Interviewer: The target is an RWD domain-containing protein from Panagrolaimidae. Its site is a long, mostly helical surface, met by a two-helix minibinder of 69 residues.

The target sequence: MDPKDEQQQLDELMVLESVYNNELEVINRKYPNIEVKLTFPTVPEGAQHNFAPEYLFDVSLIAKLPKKYPDELPILSLEGLTEGLNEEANKRLLQELNSIAEQNLGMPMVYAVASELTDKLEKLVKKTANDKYEAEMDARRKEEEEAFKEYEADKVTVESFATWRKAFEEEMRPLKEAMKKALKAKTEGRLTGKQMFLQDKLLGISDLKLIENDKEPISEEFNDKLVVDGIEVDESLFQDDVELPDSDEED

The starting binder: SFEDLSIETLEEKIEENLQEFIRLDEELEELKENGVGDDEPEAMSLWFKMYFVFRRIKELAAVLKEKLQ

Predicted structure:
């Protein structure tokens, strides 16, 4: 029996109790089987409104302190992550936490591990959402490529493409001009307000004009070839404040 | 969908798509300088890619606008 190890573990438990209010559950306070459970949300309360509800759940870190801890590694496990996301995420995050424990060997480390867990949970949710977005974009890109191959194989007139292209050129002109202005400002080192300026421009151009829905008379055959994700091209191309020079071609 | 993304990630995706939009526009200008007409398959492919990127920018901006309200 090493009285130093027992006292060091009890001291750590007191520190954890002083740092954490509602997150800590002491499962077993008896040396040499001290066991604690720390429960955290995936996303801090102030940021939860930025995430879909499916990413908002609790994850628990369970730490069992063996007799020679902290000269020996704690036994770590996670609860809630497999059910909230998947088993691979649980396995990878647990491996990362064990690596952090190894880096802190010889020191009380449960606080350091728990702190890394909370930092990694929000990043993990962000990464999971980003991976879903990228997979959706890859799927859309493949569908767009197949639609274009079908379009290229079908009898589509040069006139119908030219009509569509002219309409698109007019719709994109404000964005194109804003990008030229932003590029010039970046080259001159005046970039500080660029993202906020572009964000304002894009917000002002995109949603109100799309929601107000301007009927765009583009050929049904052309639109069928371009609609790969269920959104029709002609309904999203034209807006009230973008006028086409050739209104006769809007059939 | 895009609603899963944080505001920071949405801004990053918008910037990435804006850079792709610029790159595609530069490629179209290069084709024009080389005498390739807009109705040729190579140019048409770039026009469609620009359209899809433009739509994506609008979709991302719409979600960002909602989150900032």
């Amino acid at each position: 029996m090493d009285p130093k190890d027992e006292q060091q573990q009890l001291d750590e438990l007191m520190v954890l109790e002083s740092v954490y209010n509602n997150e800590l559950e002491v499962i077993n306070r008896k040396y040499p089987n001290i066991e604690v459970k720390l429960t955290f949300p995936t996303v801090p309360e102030g940021a939860q409104h930025n995430f879909a509800p499916e990413y908002l759940f609790d994850v628990s870190l369970i730490a069992k302190l063996p007799k020679k801890y902290p000269d020996e590694l704690p036994i770590l496990s996670l609860e809630g992550l497999t059910e909230g996301l998947n088993e691979e995420a649980n396995k990878r995050l647990l491996q990362e936490l064990n690596s952090i424990a190894e880096q802190n060997l010889g020191m009380p480390m449960v606080y350091a591990v728990a702190s890394e867990l909370t930092d990694k949970l929000e990043k993990l949710v962000k990464k999971t959402a980003n991976d879903k977005y990228e997979a959706e974009m890859d799927a859309r890109r493949k569908e767009e490529e197949e639609a274009f191959k079908e379009y290229e194989a079908d009898k589509v007139t040069v006139e119908s493409f030219a009509t569509w292209r002219k309409a698109f050129e007019e719709e994109m002109r404000p964005l194109k001009e804003a990008m030229k202005k932003a590029l010039k400002a970046k080259t001159e080192g005046r970039l500080t307000g660029k993202q906020m300026f572009l964000q304002d421009k894009l917000l002002g151009i995109s949603d109100l004009k799309l929601i107000e829905n301007d009927k765009e008379p583009i050929s049904e055959e052309f639109n069928d070839k371009l609609v790969v994700d269920g959104i029709e091209v002609d309904e999203s191309l034209f807006q009230d404040d973008v006028e086409l020079p050739d209104s006769d071609e809007e059939d | 969908s895009f609603e899963d993304l944080s505001i920071e990630t949405l801004e990053e995706k918008i910037e990435e798509n804006l850079q792709e939009f610029i790159r595609l526009d530069e490629e179209l200008e290069e084709l024009k300088e080389n005498g390739v007409g807009d109705d040729e398959p190579e140019a048409m492919s770039l026009w469609f890619k620009m359209y899809f990127v433009f739509r994506r920018i609008k979709e991302l901006a719409a979600v960002l606008k909602e989150k900032l309200q």

Designer: Every structure and outcome here is a model's prediction, plausible but unverified by measurement. All changes are to the binder, and they carry forward only when a trial improves on the current lead.

Interviewer: With Asp25 to Asn, Asp39 to His and Leu68 to Met, does the binder hold on as well as before?

Designer: No, it is predicted to hold less well. Asn25 trades a salt bridge to target Lys176 for a hydrogen bond, so the lost charge may matter. His39 still meets target Val158, and Met68 has no lasting contact.

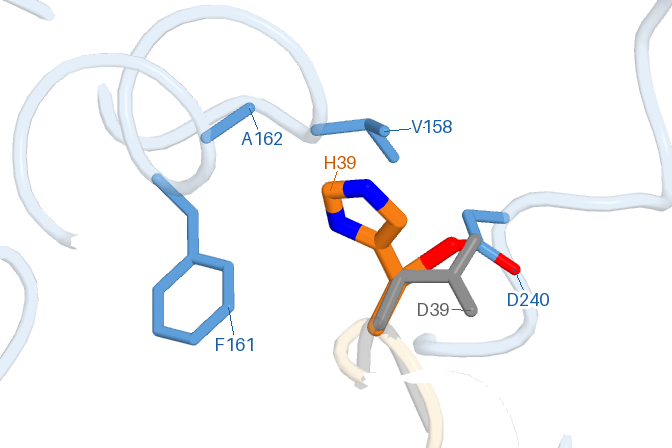
Asp39 to His near target Val158, with the old side chain gray, the new orange and target residues blue. The close-ups each come from a single predicted structure, whose polar contacts are dashed; the description keeps to bonds found in a majority of the models.

Interviewer: Would Thr9 to Gln, Asp38 to Asn and Phe52 to Tyr cost it grip?

Designer: No, its predicted grip tightens, making this the current lead. Gln9 reaches the backbone of target Lys126 with a hydrogen bond, and Tyr52 adds contact with target Pro217, though Asn38 gives up a salt bridge to target Arg165. The pose also shifts, and no single change can take credit.

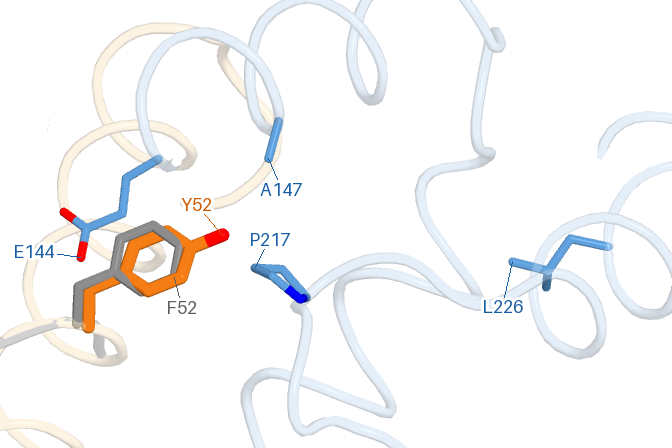
Phe52 to Tyr near target Glu144 and Pro217.

Interviewer: Is the Lys67 to Phe variant a poorer binder?

Designer: No, it is a better one in the model, and is kept. Near the second helix's end, lysine's hydrogen bond to the backbone of target Asn50 gives way to a ring lying against Asn50 and Phe51. That patch apparently prefers aromatic packing.

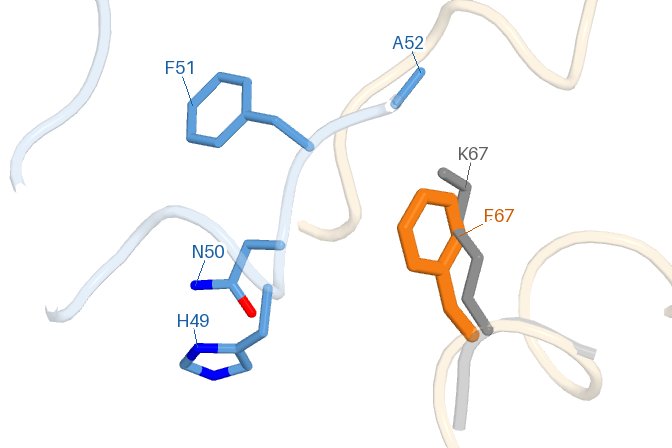
Lys67 to Phe near target Asn50 and Phe51.

Interviewer: Say what Leu18 to Gln, Phe21 to Trp and Phe67 to Leu do to the interaction.

Designer: They are predicted to loosen it greatly. Polar Gln18 loses the target's hydrophobic Leu175 and Met196, and Leu67 loses the ring's contacts. Both may outweigh Trp21's added contact with target Lys176.

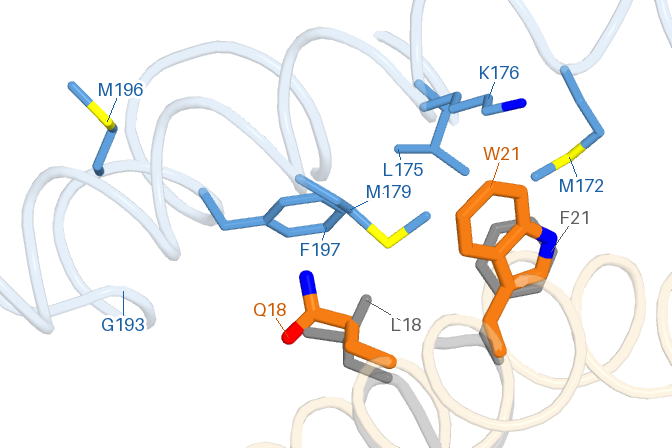
Phe21 to Trp and Leu18 to Gln near target Met172, Leu175 and Met179.

Interviewer: What do Lys13 to Tyr, Glu15 to Ala and Glu59 to Asp do to binding?

Designer: They weaken predicted binding. Salt bridges to target Glu134, Arg190 and Arg140, respectively, disappear. Asp59 keeps its charge but seems too short to reach.

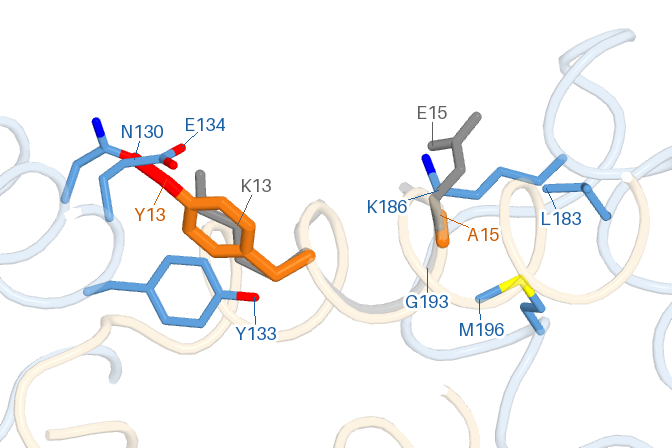
Lys13 to Tyr and Glu15 to Ala near target Glu134 and Lys186.

Interviewer: Does it hold as well with Gln9 to Lys, Ser45 to Tyr and Phe67 to Tyr?

Designer: No, its computed hold is far weaker. Each position loses its target partners: Lys126 for 9, Phe148 for 45, and Asn50 and Phe51 for 67. Which change drives this is unclear.

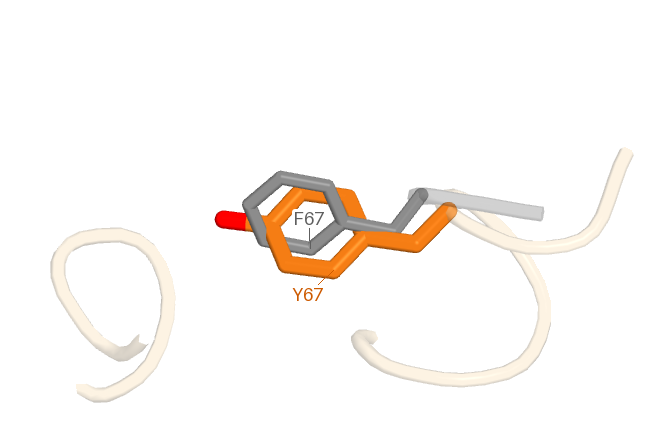
Phe67 to Tyr, with no target residue close enough to draw.

Interviewer: Would it lose grip with Leu18 to Val, Asp25 to Pro and Lys65 to Leu?

Designer: Yes, the modelled grip loosens sharply. The binder shifts, all three positions change partners, and salt bridges to target Lys176 and Asp207 vanish. Proline may also distort the first helix.

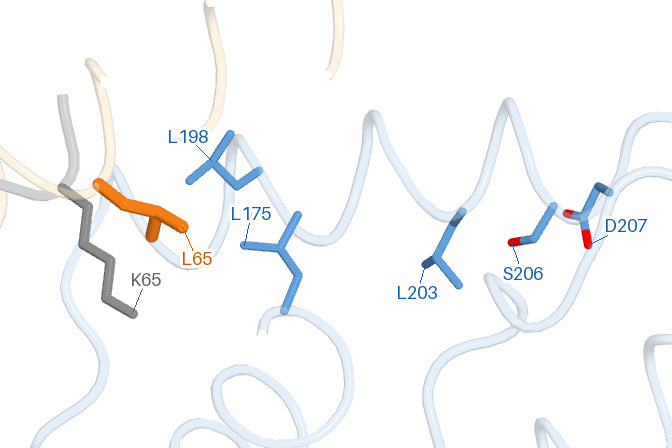
Lys65 to Leu near target Leu198, Leu203 and Asp207.

Interviewer: Do Leu5 to Ile, Ala61 to Thr and Leu68 to Lys make a poorer binder?

Designer: Yes, it is predicted to be poorer. Ile5 retains target Ala129 and Tyr133, but the pose moves, parting binder Leu64 and Phe67 from target Phe197 and Phe51. The cost may be indirect.

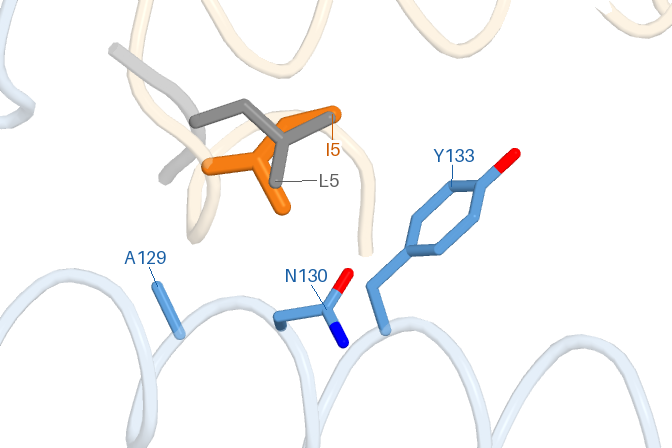
Leu5 to Ile near target Ala129 and Tyr133.

Interviewer: Say how Asp4 to Glu, Glu11 to Gln and Ser45 to Val affect the interaction.

Designer: The predicted interaction holds steady, so the current lead stays. Glu4 preserves the salt bridge to target Lys132, Val45 still meets target Phe148, and position 11 remains peripheral.

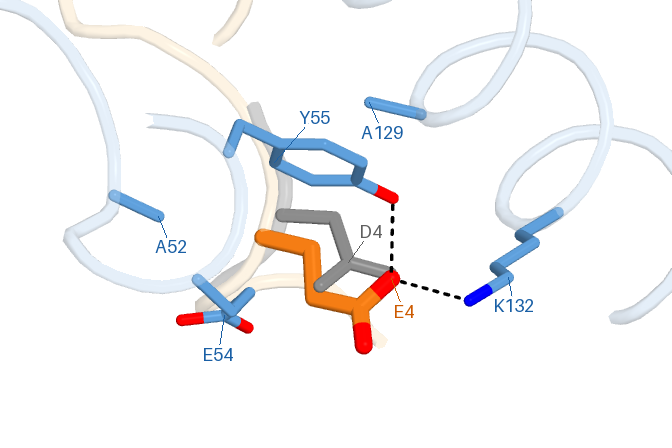
Asp4 to Glu near target Tyr55 and Lys132.

Interviewer: What do Asp4 to Gln, Glu15 to Asp and Arg55 to Ala do to binding?

Designer: Nothing notable in the model. Salt bridges to target Lys132 and Arg190 go, as does Arg55's contact with target Leu210. They may be dispensable, or offset by Gln4's hydrogen bond to the backbone of target Ala129.

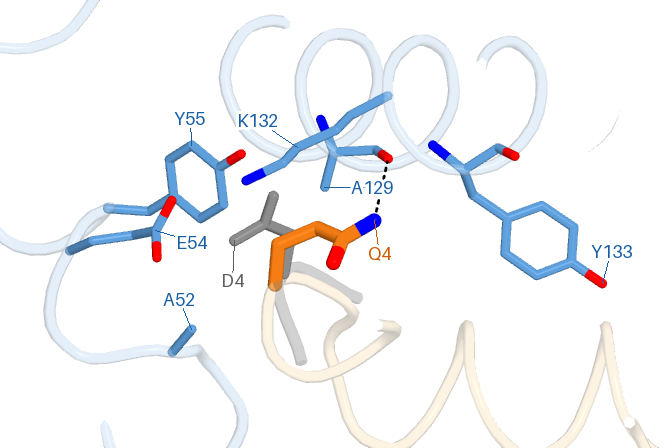
Asp4 to Gln near target Ala129 and Lys132.

Interviewer: Does the Asn17 to Trp variant hold on as well?

Designer: Yes, about as well, by prediction. Where asparagine only grazes the target, tryptophan hydrogen-bonds to its Tyr133 and rests against its Met137. Other contacts rearrange, with no net benefit.

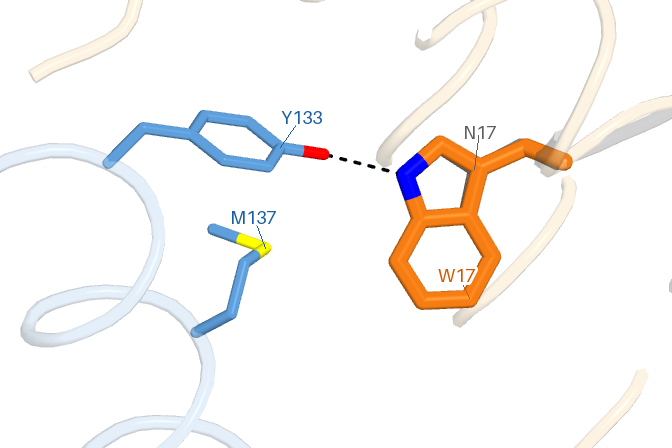
Asn17 to Trp near target Tyr133 and Met137.

Interviewer: Would Tyr51 to Lys, Tyr52 to Phe and Phe67 to Lys loosen its grip?

Designer: Yes, its expected grip is much looser. Lys67 forfeits the ring's packing, and Lys51 puts a probably unwelcome charge beside target Trp164 and Phe168. Phe52 still meets target Glu144.

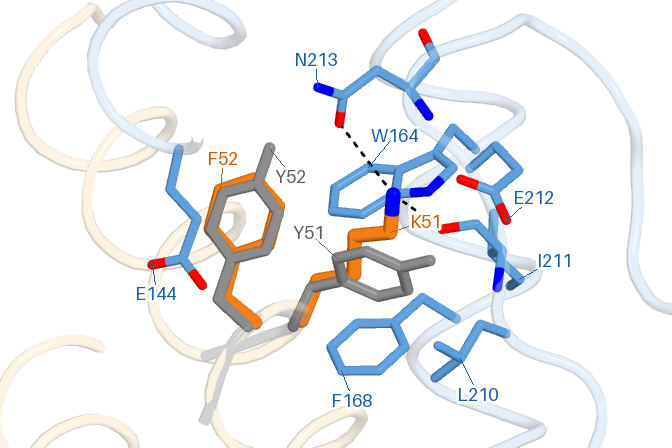
Tyr51 to Lys and Tyr52 to Phe near target Glu144, Trp164 and Phe168.

Interviewer: Is it a poorer binder with Glu15 to Asp, Lys32 to Gly and Phe67 to Leu?

Designer: Yes, poorer in the model. Asp15 and Leu67 lose their contacts, and the pose shifts. Since an earlier trial tolerates Asp15, suspicion falls on the missing ring, or on glycine destabilizing the first helix.

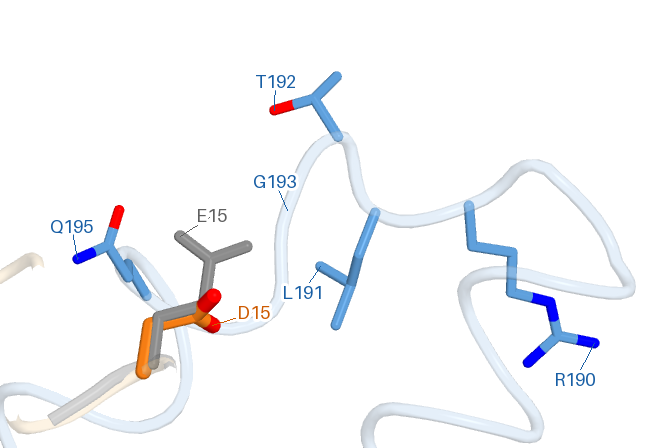
Glu15 to Asp near target Arg190, Leu191 and Thr192.

Interviewer: Say what Phe21 to Lys, Asp25 to Glu and Lys58 to Ile do to the interaction.

Designer: They loosen the computed interaction. Lys21 largely abandons target Met172 and Met179, poor partners for a charge. Glu25 loses target Lys176, and Ile58 cannot keep lysine's hydrogen bond to the backbone of target Leu208.

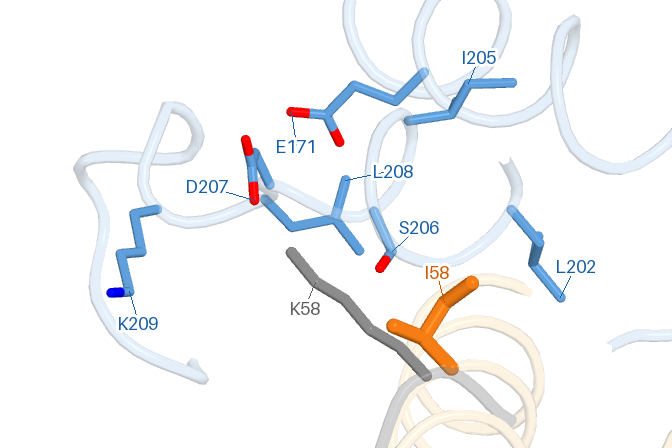
Lys58 to Ile near target Ser206 and Leu208.

Interviewer: What do Ile7 to Val, Phe21 to Leu and Lys65 to Glu do to binding?

Designer: They strengthen predicted binding and carry forward. Val7 keeps target Asn50, and Leu21 keeps both methionines, each with less bulk. Glu65 exchanges target Leu203 and Asp207 for a hydrogen bond to Ser206. These contacts don't clearly explain the gain.

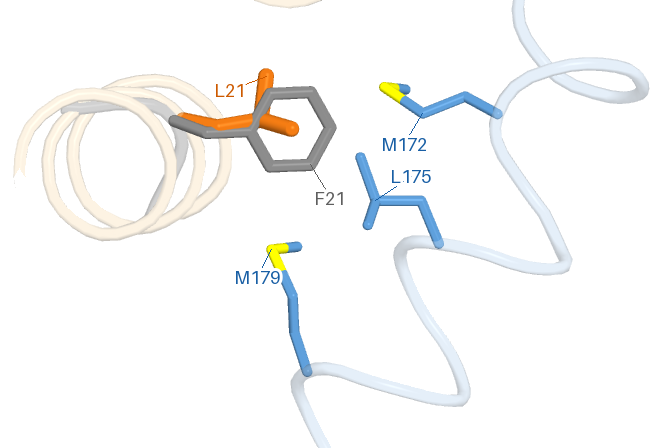
Phe21 to Leu near target Met172 and Met179.

Interviewer: With Phe2 to Tyr, Arg56 to Ser and Phe67 to Tyr, does it hold as well?

Designer: Yes, its modelled hold is about equal. Both tyrosines preserve the ring packing, adding hydrogen bonds to target Arg140 and the backbone of target Ala52, while Ser56 loses target Met137. So tyrosine can fit at 67.

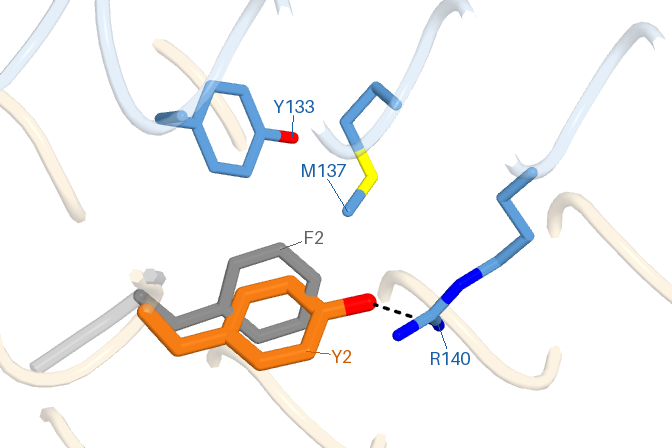
Phe2 to Tyr near target Tyr133, Met137 and Arg140.

Interviewer: Would it lose grip with Val7 to Ile, Asn38 to Asp and Phe67 to Lys?

Designer: Yes, a large loss is predicted. Asp38 regains its salt bridge to target Arg165, but Ile7 loses a backbone hydrogen bond to target Asn50, which Lys67 only brushes. That bond first appears alongside Phe67, so it may depend on the ring.

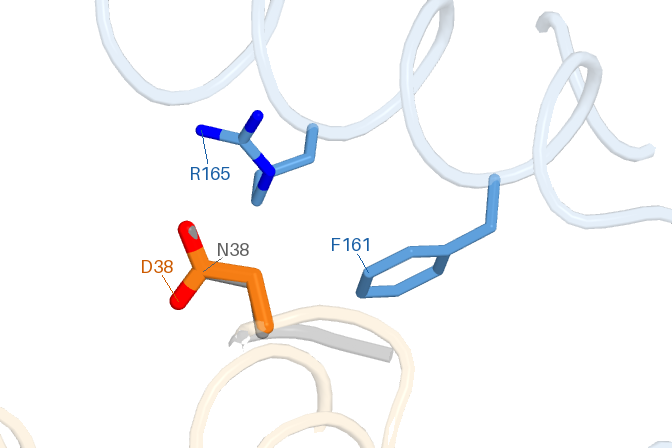
Asn38 to Asp near target Phe161 and Arg165.

Interviewer: Which design is best overall?

Designer: The one carrying Val7, Gln9, Leu21, Asn38, Tyr52, Glu65 and Phe67. It is predicted to bind far better than the start, with a confidently modelled interface.

Its sequence: SFEDLSVEQLEEKIEENLQELIRLDEELEELKENGVGNDEPEAMSLWFKMYYVFRRIKELAAVLEEFLQ

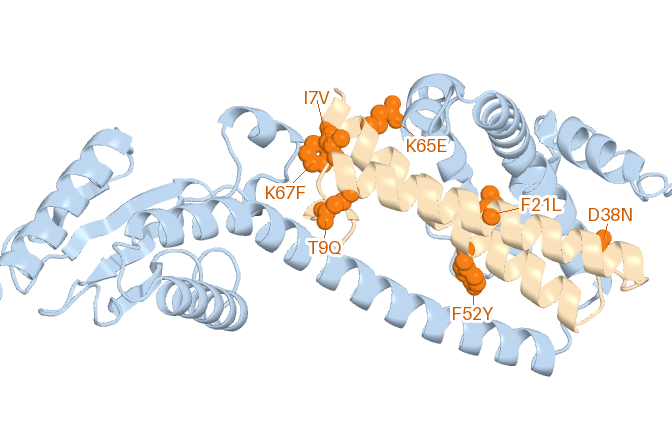
The final complex, with the target pale blue, the binder pale orange and changed side chains as orange spheres.

Interviewer: What does this target want from a binder?

Designer: The predictions favor an aromatic ring at binder position 67 against target Asn50 and Phe51, the only gain traced to a single change. Binder Trp47, Phe48, Tyr51 and Phe54 form an aromatic core against target Phe161, Trp164 and Phe168, though only 51 is ever varied.

Grouped changes suggest keeping hydrophobic side chains at 18 and 21, glutamine at 9, and Lys13, Asp25 and Glu59 opposite their charged target partners. Positions 4 and 17 look tolerant. The predictions disfavor lysine or leucine at 67 and, less certainly, polar or charged residues on the hydrophobic patches, and proline or glycine within the first helix.